# Reshaping a nanobody against a DUF995 domain

The surface covered by this nanobody combines several β-strands with the loops beside them, including one rich in proline and alanine. It offers hydrophobic side chains, scattered charges and backbone groups available for hydrogen bonding. It belongs to a DUF995 domain-containing protein from Alphaproteobacteria.

Target sequence: MFRTLMITATAVLFSTAAFADPMATRYDNTTVITNAKGEVTKIHYNKDNTFEAMGPQGTMKGTWAITDGTLCLTQTEPAPAADAKPICNPVAEHAVGDKWEMGEGDAKVMIELVAGR

Starting nanobody (VHH): QVQLVETGGGLVQTGGSLRLSCKASGRTFSINLVGWFRQAPGKERDFVAKILVLYGVETYADSVKGRFTISRDNASNMVYLLMNNLKPEDTAVYYCAAGLAGSLVNDYIFDYDYWGQGTQVTVSS

Predicted structure:
Amino acid sequence: MFRTLMITATAVLFSTAAFADPMATRYDNTTVITNAKGEVTKIHYNKDNTFEAMGPQGTMKGTWAITDGTLCLTQTEPAPAADAKPICNPVAEHAVGDKWEMGEGDAKVMIELVAGR
Amino acid sequence: QVQLVETGGGLVQTGGSLRLSCKASGRTFSINLVGWFRQAPGKERDFVAKILVLYGVETYADSVKGRFTISRDNASNMVYLLMNNLKPEDTAVYYCAAGLAGSLVNDYIFDYDYWGQGTQVTVSS
Repeated sequence: MFRTLMITATAVLFSTAAFADPMATRYDNTTVITNAKGEVTKIHYNKDNTFEAMGPQGTMKGTWAITDGTLCLTQTEPAPAADAKPICNPVAEHAVGDKWEMGEGDAKVMIELVAGR
Repeated sequence: QVQLVETGGGLVQTGGSLRLSCKASGRTFSINLVGWFRQAPGKERDFVAKILVLYGVETYADSVKGRFTISRDNASNMVYLLMNNLKPEDTAVYYCAAGLAGSLVNDYIFDYDYWGQGTQVTVSS
């Protein structure tokens, strides 16, 4: 018996996760990025498409957007140059407590989604 | 709107060390990608090292790993390239470059929006 009529009607409605927000688990939590030297960048992503980042080279604030599986950060503080470009990296959905890697070789970072702020 | 000026080049013996400096000036803003490139006579401009500022991630060409170190002083907008155990094949004009964007997954020369005039490094036998 299916949860969604017409064939898994109700359960199928939840299987439309193709439109799910891959950022949803980040909004109340902290994305922690650790580089090969053990230096940490902490990023808070907000549902209103803003972010705050605190990293080894200083603090940044701005806005974020997703285009075609790519998460792009556009800086607003410190004030950017008029020709500034977004910082873009692949993005995927993750659960709180997940750890994953991005980058290659010595450029590899560990990313963890940590509960709370 | 950003100017980059390299200093610290010169003549050094094989096995020696140099530290290159790059001063960024102009509009105050966050530079998110800084790198060093080099060009020997008759050759293409080659990647040496970069730093992604937001993450502090450093990347090096295989030919310089373990010998060269890139660093950045956030307070002074200075970028450095410490070059140890220099070899004659390191002889080149070294360029500082800066990009307003960058990512963890690529290393394209076209990601650099601003370039310095270069500083000559000559490593003698």

Residues are numbered sequentially along each chain, without an antibody numbering scheme. Every structure and every effect on binding described here was computed, and none was measured. Each round altered the best design so far, called the template.

## Round 1: Leu104→Pro

Binder Leu104, in CDR3, lay against target Asn89, Met102 and Val109, and its backbone hydrogen-bonded to Asn89. With proline there, the design ranked far lower and could not be placed reliably on the target. Proline lacks both an amide hydrogen and leucine's reach, so it probably compromised backbone pairing and hydrophobic contact together.

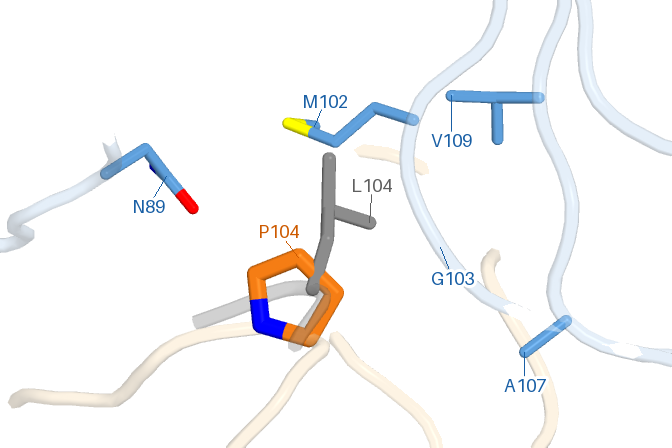
Leu104→Pro near target Asn89, Met102 and Val109, with the old side chain gray, the new one orange and target residues blue. Each close-up shows one of several predicted models, with close polar atoms joined by dashes; some don't hold up in repeat predictions, and the text doesn't count them.

## Round 2: Asn32→His

In CDR1, binder Asn32 rested against target Ile87. Histidine outperformed it in silico by a wide margin, and this design became the template. His32 kept the Ile87 contact and added a hydrogen bond to target Gln75, while binder Leu54 also reached Ile87. The ring plausibly suits this spot because it offers a flat face to a hydrophobic neighbor and a polar edge to an amide.

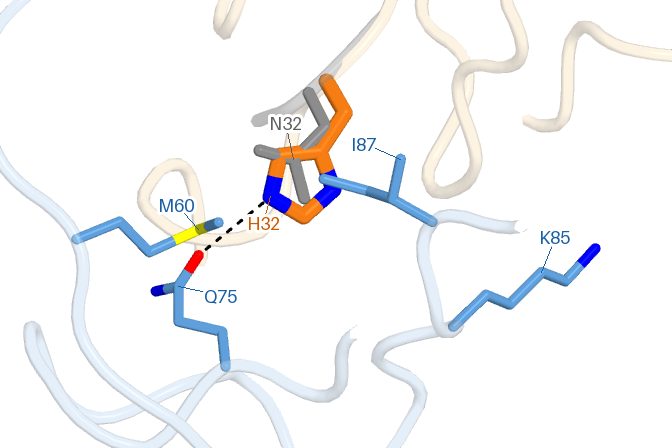
Asn32→His beside target Met60, Gln75, Lys85 and Ile87.

## Round 3: Tyr55→Phe

Binder Tyr55, in CDR2, touched target Ile33 and hydrogen-bonded to Asn89 and, through its own backbone, to Asn35. The predicted effect of phenylalanine was negative. The ring still met Ile33 and now touched Thr41, and the backbone bond survived, but the Asn89 bond was gone. The hydroxyl therefore seems to matter, even with the ring in place.

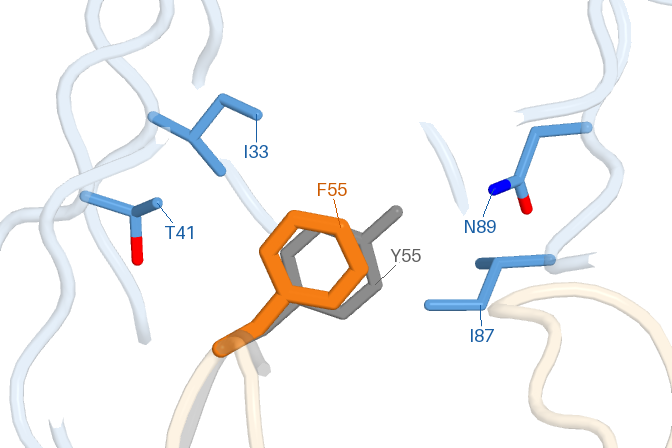
Tyr55→Phe among target Ile33, Thr41, Ile87 and Asn89.

## Round 4: Leu54→Val

Also in CDR2, binder Leu54 nestled among target Thr41, Met60 and Ile87, with a backbone hydrogen bond to Thr41. Valine was strongly disfavored by the calculation, and no trustworthy binding geometry emerged. Being shorter and β-branched, it probably could not fill the space that leucine occupied.

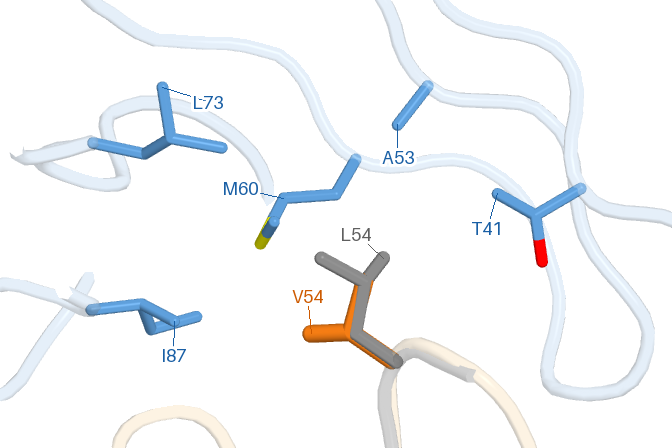
Leu54→Val near target Thr41, Ala53, Met60 and Ile87.

## Round 5: Gly56→Arg

Binder Gly56, the next CDR2 residue after Tyr55, made a backbone hydrogen bond to target Asn35. The arginine variant was expected to be a weaker binder. Arg56 kept that bond, formed a salt bridge with target Glu39 and hydrogen-bonded to the backbone of target Pro56. However, binder His32 lost Gln75, Tyr55 lost Asn89, and Leu54 no longer pressed against Thr41. Making room for a side chain apparently disturbed more valuable contacts nearby.

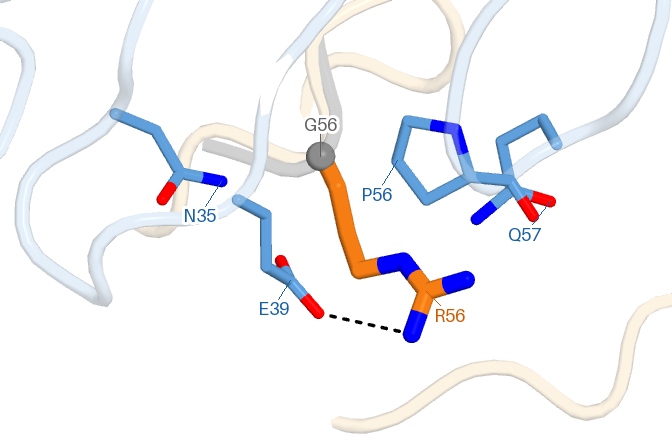
Gly56→Arg with target Asn35, Glu39, Pro56 and Gln57.

## Round 6: Ser30→Leu

In the template, CDR1 residue Ser30 hydrogen-bonded to the backbone of target Ala81 and touched Ala84. Leucine underperformed badly in silico. It lay along target Pro78, Ala79 and Pro80 instead, and other bonds disappeared, from binder Phe29 to Gln75 and from binder Ser103 to Cys88. Despite its nonpolar side chains, this target loop seems to prefer a small partner that can bond to its backbone.

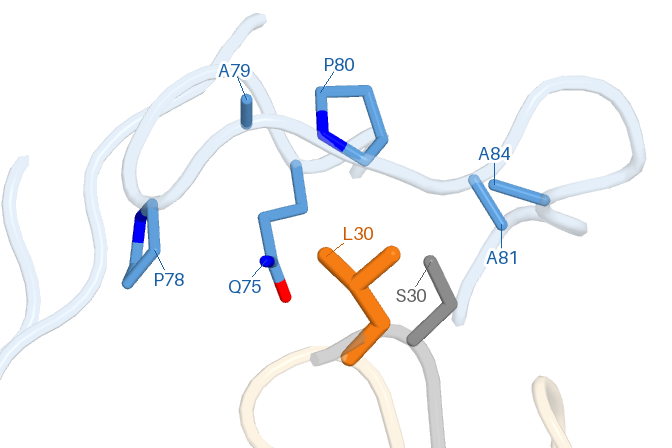
Ser30→Leu beside target Pro78, Ala79, Pro80, Ala81 and Ala84.

## Round 7: Phe29→Ser, Gly56→Thr and Ser103→Lys

Binder Phe29 touched target Pro78 and bonded through its backbone to Gln75, while Gly56 bonded to Asn35. Ser103, in CDR3, hydrogen-bonded to target Asn89 and the Cys88 backbone. The combination ranked far below the template.

Ser29 added a bond to the Ala79 backbone and Thr56 added bonds to Asn35 and Glu39, but Lys103 found no lasting partner. Binder Tyr55 and Leu104 also lost their backbone bonds. Losing Ser103 and crowding position 56 are both plausible causes, though this round could not separate the changes.

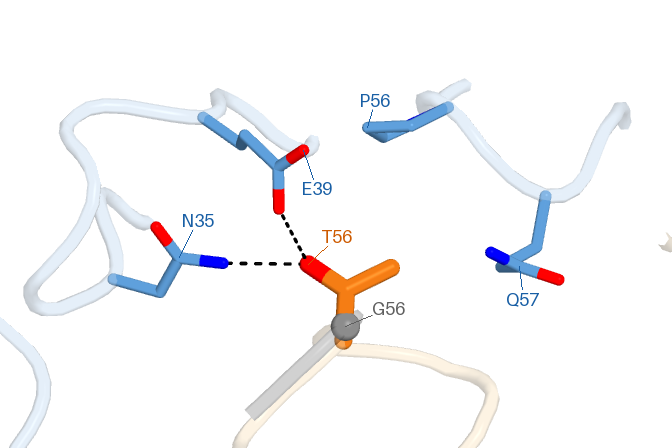
Gly56→Thr with target Asn35, Glu39, Pro56 and Gln57.

## Round 8: Leu54→Arg, Thr59→Val and Tyr114→Trp

Binder Leu54 sat among target Thr41, Met60 and Ile87, and Thr59 of CDR2 only grazed Asp106 and Ala107. Tyr114, in CDR3, hydrogen-bonded to target Asp83. The predicted effect was strongly negative, and the complex had no dependable arrangement. A charge in Leu54's largely hydrophobic niche is the likeliest culprit, given that even valine fared poorly there, but the other changes may have contributed.

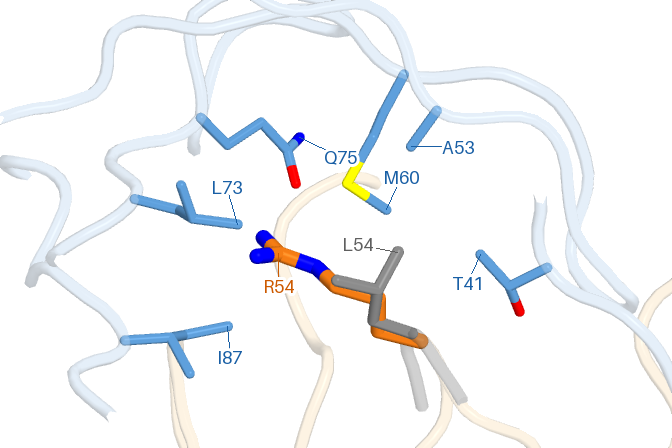
Leu54→Arg near target Thr41, Met60, Gln75 and Ile87.

## Round 9: Phe29→Asp, Leu104→Gly and Val105→Ile

Binder Phe29 contacted target Gln75 and Pro78. In CDR3, Leu104 covered target Asn89, Met102 and Val109, and Val105 touched Pro90 and Met102. The calculation heavily disfavored this set.

Asp29 kept its predecessor's contacts, but Gly104 only brushed Cys88 and Asn89. Ile105 took over the Asn89 backbone bond and the contact with Val109, while binder Ser103 lost its hydrogen bonds. CDR3 seems to have slipped to fill the vacancy, which would fit round 1 in pointing to a need for leucine at 104.

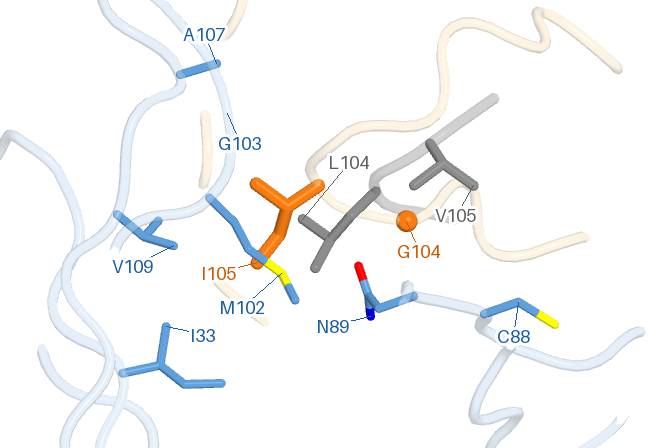
Val105→Ile and Leu104→Gly near target Asn89, Met102 and Val109, with the old binder laid onto the new pose.

## Round 10: Ala101→Ser

Binder Ala101, in CDR3, leaned on target Lys85. The serine variant was expected to be a stronger binder and became the template. Ser101 retained the Lys85 contact and hydrogen-bonded to the backbone of target Pro86, although binder Leu54 lost touch with Ile87. The hydroxyl probably helped by satisfying a backbone group while adding little bulk.

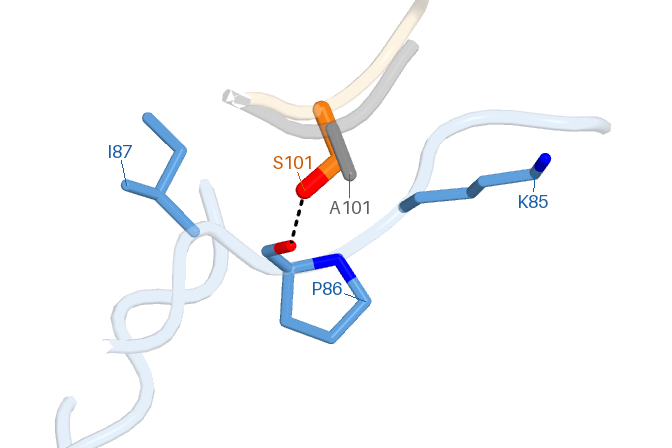
Ala101→Ser beside target Lys85, Pro86 and Ile87.

## Round 11: Val53→Gly, Glu58→Asp and Leu100→Thr

In CDR2, binder Val53 touched target Gln57, and Glu58 lay along Lys37 in a salt bridge. Leu100 of CDR3 rested on target Asp83 and Lys85. Together, the changes underperformed the template in silico.

Gly53 hardly reached Gln57, and Asp58 kept the salt bridge without the close packing. Thr100 touched Ala84 and bonded to the Lys85 backbone, while binder framework residue Arg72 lost its bond to Gln57. All three side chains had shrunk, so a looser fit is a reasonable explanation.

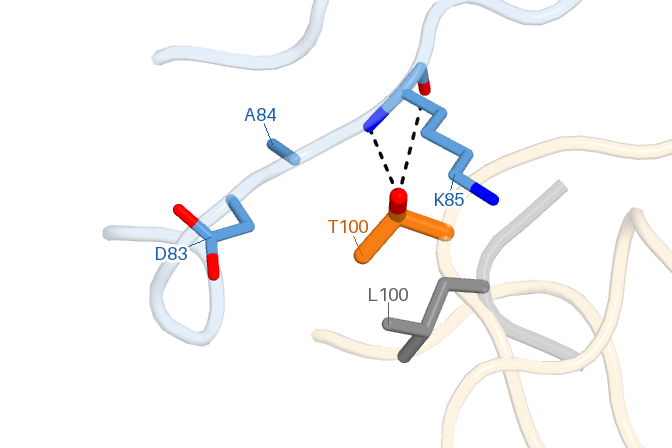
Leu100→Thr beside target Asp83, Ala84 and Lys85.

## Round 12: Gly56→Arg, Gly102→Ser and Tyr114→Arg

Binder Gly56 bonded to target Asn35 and Tyr114 to Asp83, while Gly102 in CDR3 skimmed Ile87 and Cys88. This design ranked much lower. The arginines formed salt bridges with target Glu39 and Asp83, and Ser102 paired its backbone with that of Cys88. As in round 5, though, binder Tyr55 lost Asn89 and Leu54 loosened from Thr41. That recurrence makes Arg56 a suspect for at least part of the drop.

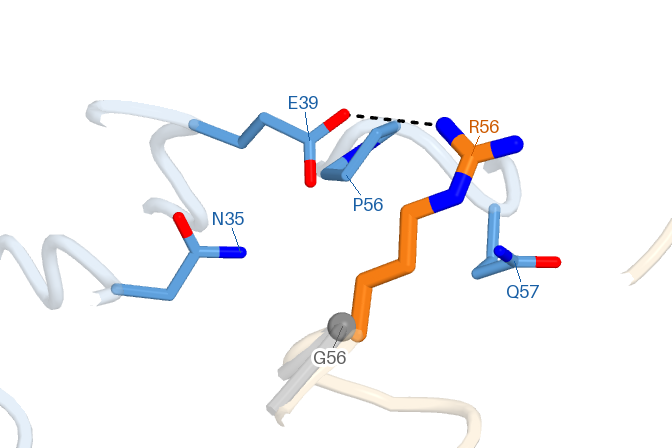
Gly56→Arg with target Asn35, Glu39, Pro56 and Gln57.

## Round 13: Arg27→Gln, Ser30→Ala and Tyr55→Phe

In CDR1, binder Arg27 and Ser30 hydrogen-bonded to the backbone of target Pro80 and Ala81, respectively. Tyr55 bonded to target Asn89 and Asn35. The variant was expected to be a much weaker binder. Gln27 still touched Ala81 and Ala30 only just did, while Phe55 kept the Asn35 bond but not the one to Asn89. Each change removed a hydrogen bond, and the CDR1 losses may have compounded the penalty seen for Phe55 alone.

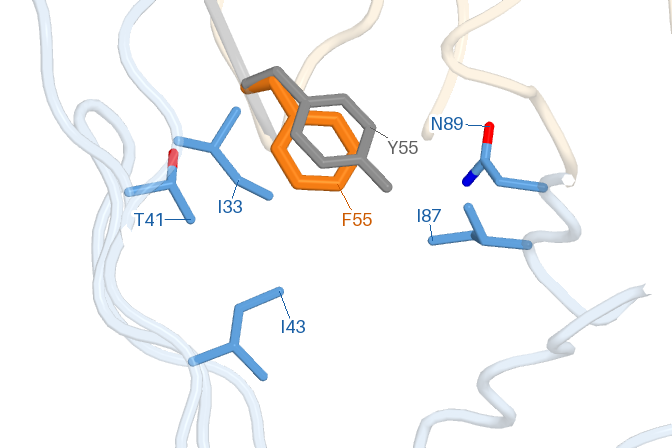
Tyr55→Phe among target Ile33, Thr41, Ile87 and Asn89.

## Round 14: His32→Asn, Asn106→Arg and Asp107→Ser

Binder His32 contacted target Gln75 and Ile87, whereas Asn106 and Asp107 in CDR3 had no persistent target partners. The predicted effect was large and negative. Asn32 kept Ile87 but lost the Gln75 bond, and the new CDR3 residues stayed unengaged. Undoing round 2 probably explains much of this, although indirect effects on CDR3 cannot be excluded.

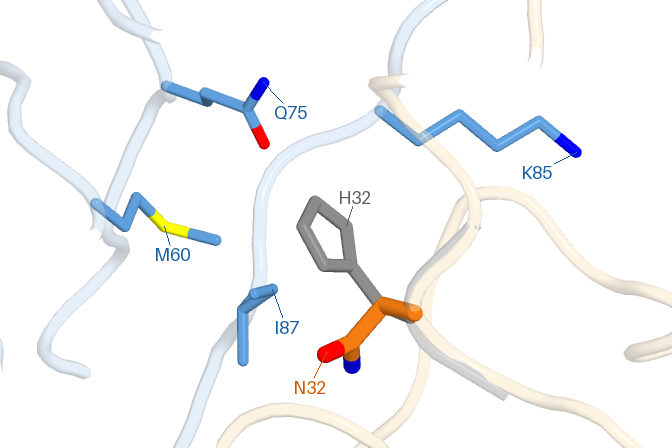
His32→Asn beside target Met60, Gln75, Lys85 and Ile87.

## Round 15: Phe29→Ser, Leu33→Ala and Gly102→Ala

Binder Phe29 contacted target Gln75 and Pro78, Leu33 in CDR1 had no consistent contact, and Gly102 lightly met Ile87 and Cys88. The calculation favored this combination, and it became the template.

Ser29 kept the Gln75 bond and added one to the Ala79 backbone. Ala102 paired backbone to backbone with Cys88, binder Tyr55 reached Ile87, and Ala33 stayed clear of the target. The new bonds may have helped, but each had also appeared in a lower-ranking design, so no single change can take the credit.

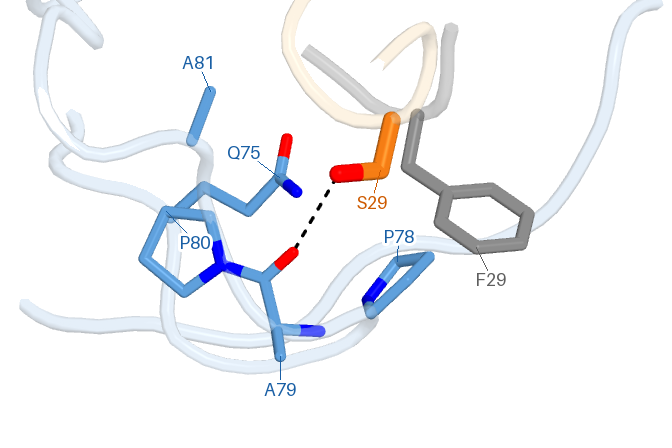
Phe29→Ser near target Gln75, Pro78, Ala79 and Pro80.

## What the predictions favor

The round 15 design was the best overall and ranked far above the start, with a confidently predicted interface. It carried Phe29→Ser, Asn32→His, Leu33→Ala, Ala101→Ser and Gly102→Ala.

Final nanobody: QVQLVETGGGLVQTGGSLRLSCKASGRTSSIHAVGWFRQAPGKERDFVAKILVLYGVETYADSVKGRFTISRDNASNMVYLLMNNLKPEDTAVYYCAAGLSASLVNDYIFDYDYWGQGTQVTVSS

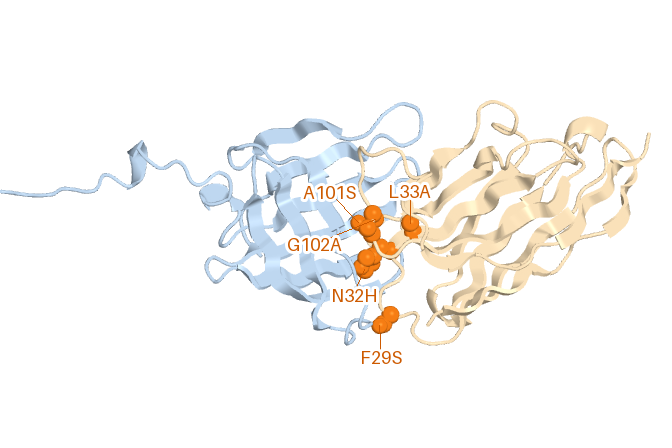
The final complex, with the target pale blue, the binder pale orange and the side chains that differ from the start as orange spheres.

The predictions favor leucine at binder position 54, against target Thr41 and Met60, and at 104, against Met102 and Val109. They favor tyrosine at 55, with its ring on Ile33 and its hydroxyl available to Asn89, followed by glycine at 56. Histidine is preferred at 32, beside Ile87, although its Gln75 bond was absent from the final model and may not be the whole reason.

Elsewhere, small residues that bond to the target's backbone appear to suit this surface. Binder Ser29 and Ser30 meet Ala79 and Ala81, while Ser101, Ala102 and Ser103 follow Pro86 to Cys88. The best design also retained salt bridges from binder Glu58 to target Lys37 and from Asp113 to Lys85, though their contribution was never isolated.

The calculations argue against shortening the anchoring leucines, putting bulk at 30 or 56, and removing hydroxyls that already have partners. They also argue against adding a salt bridge when it displaces the hydrogen bonds and packing around it.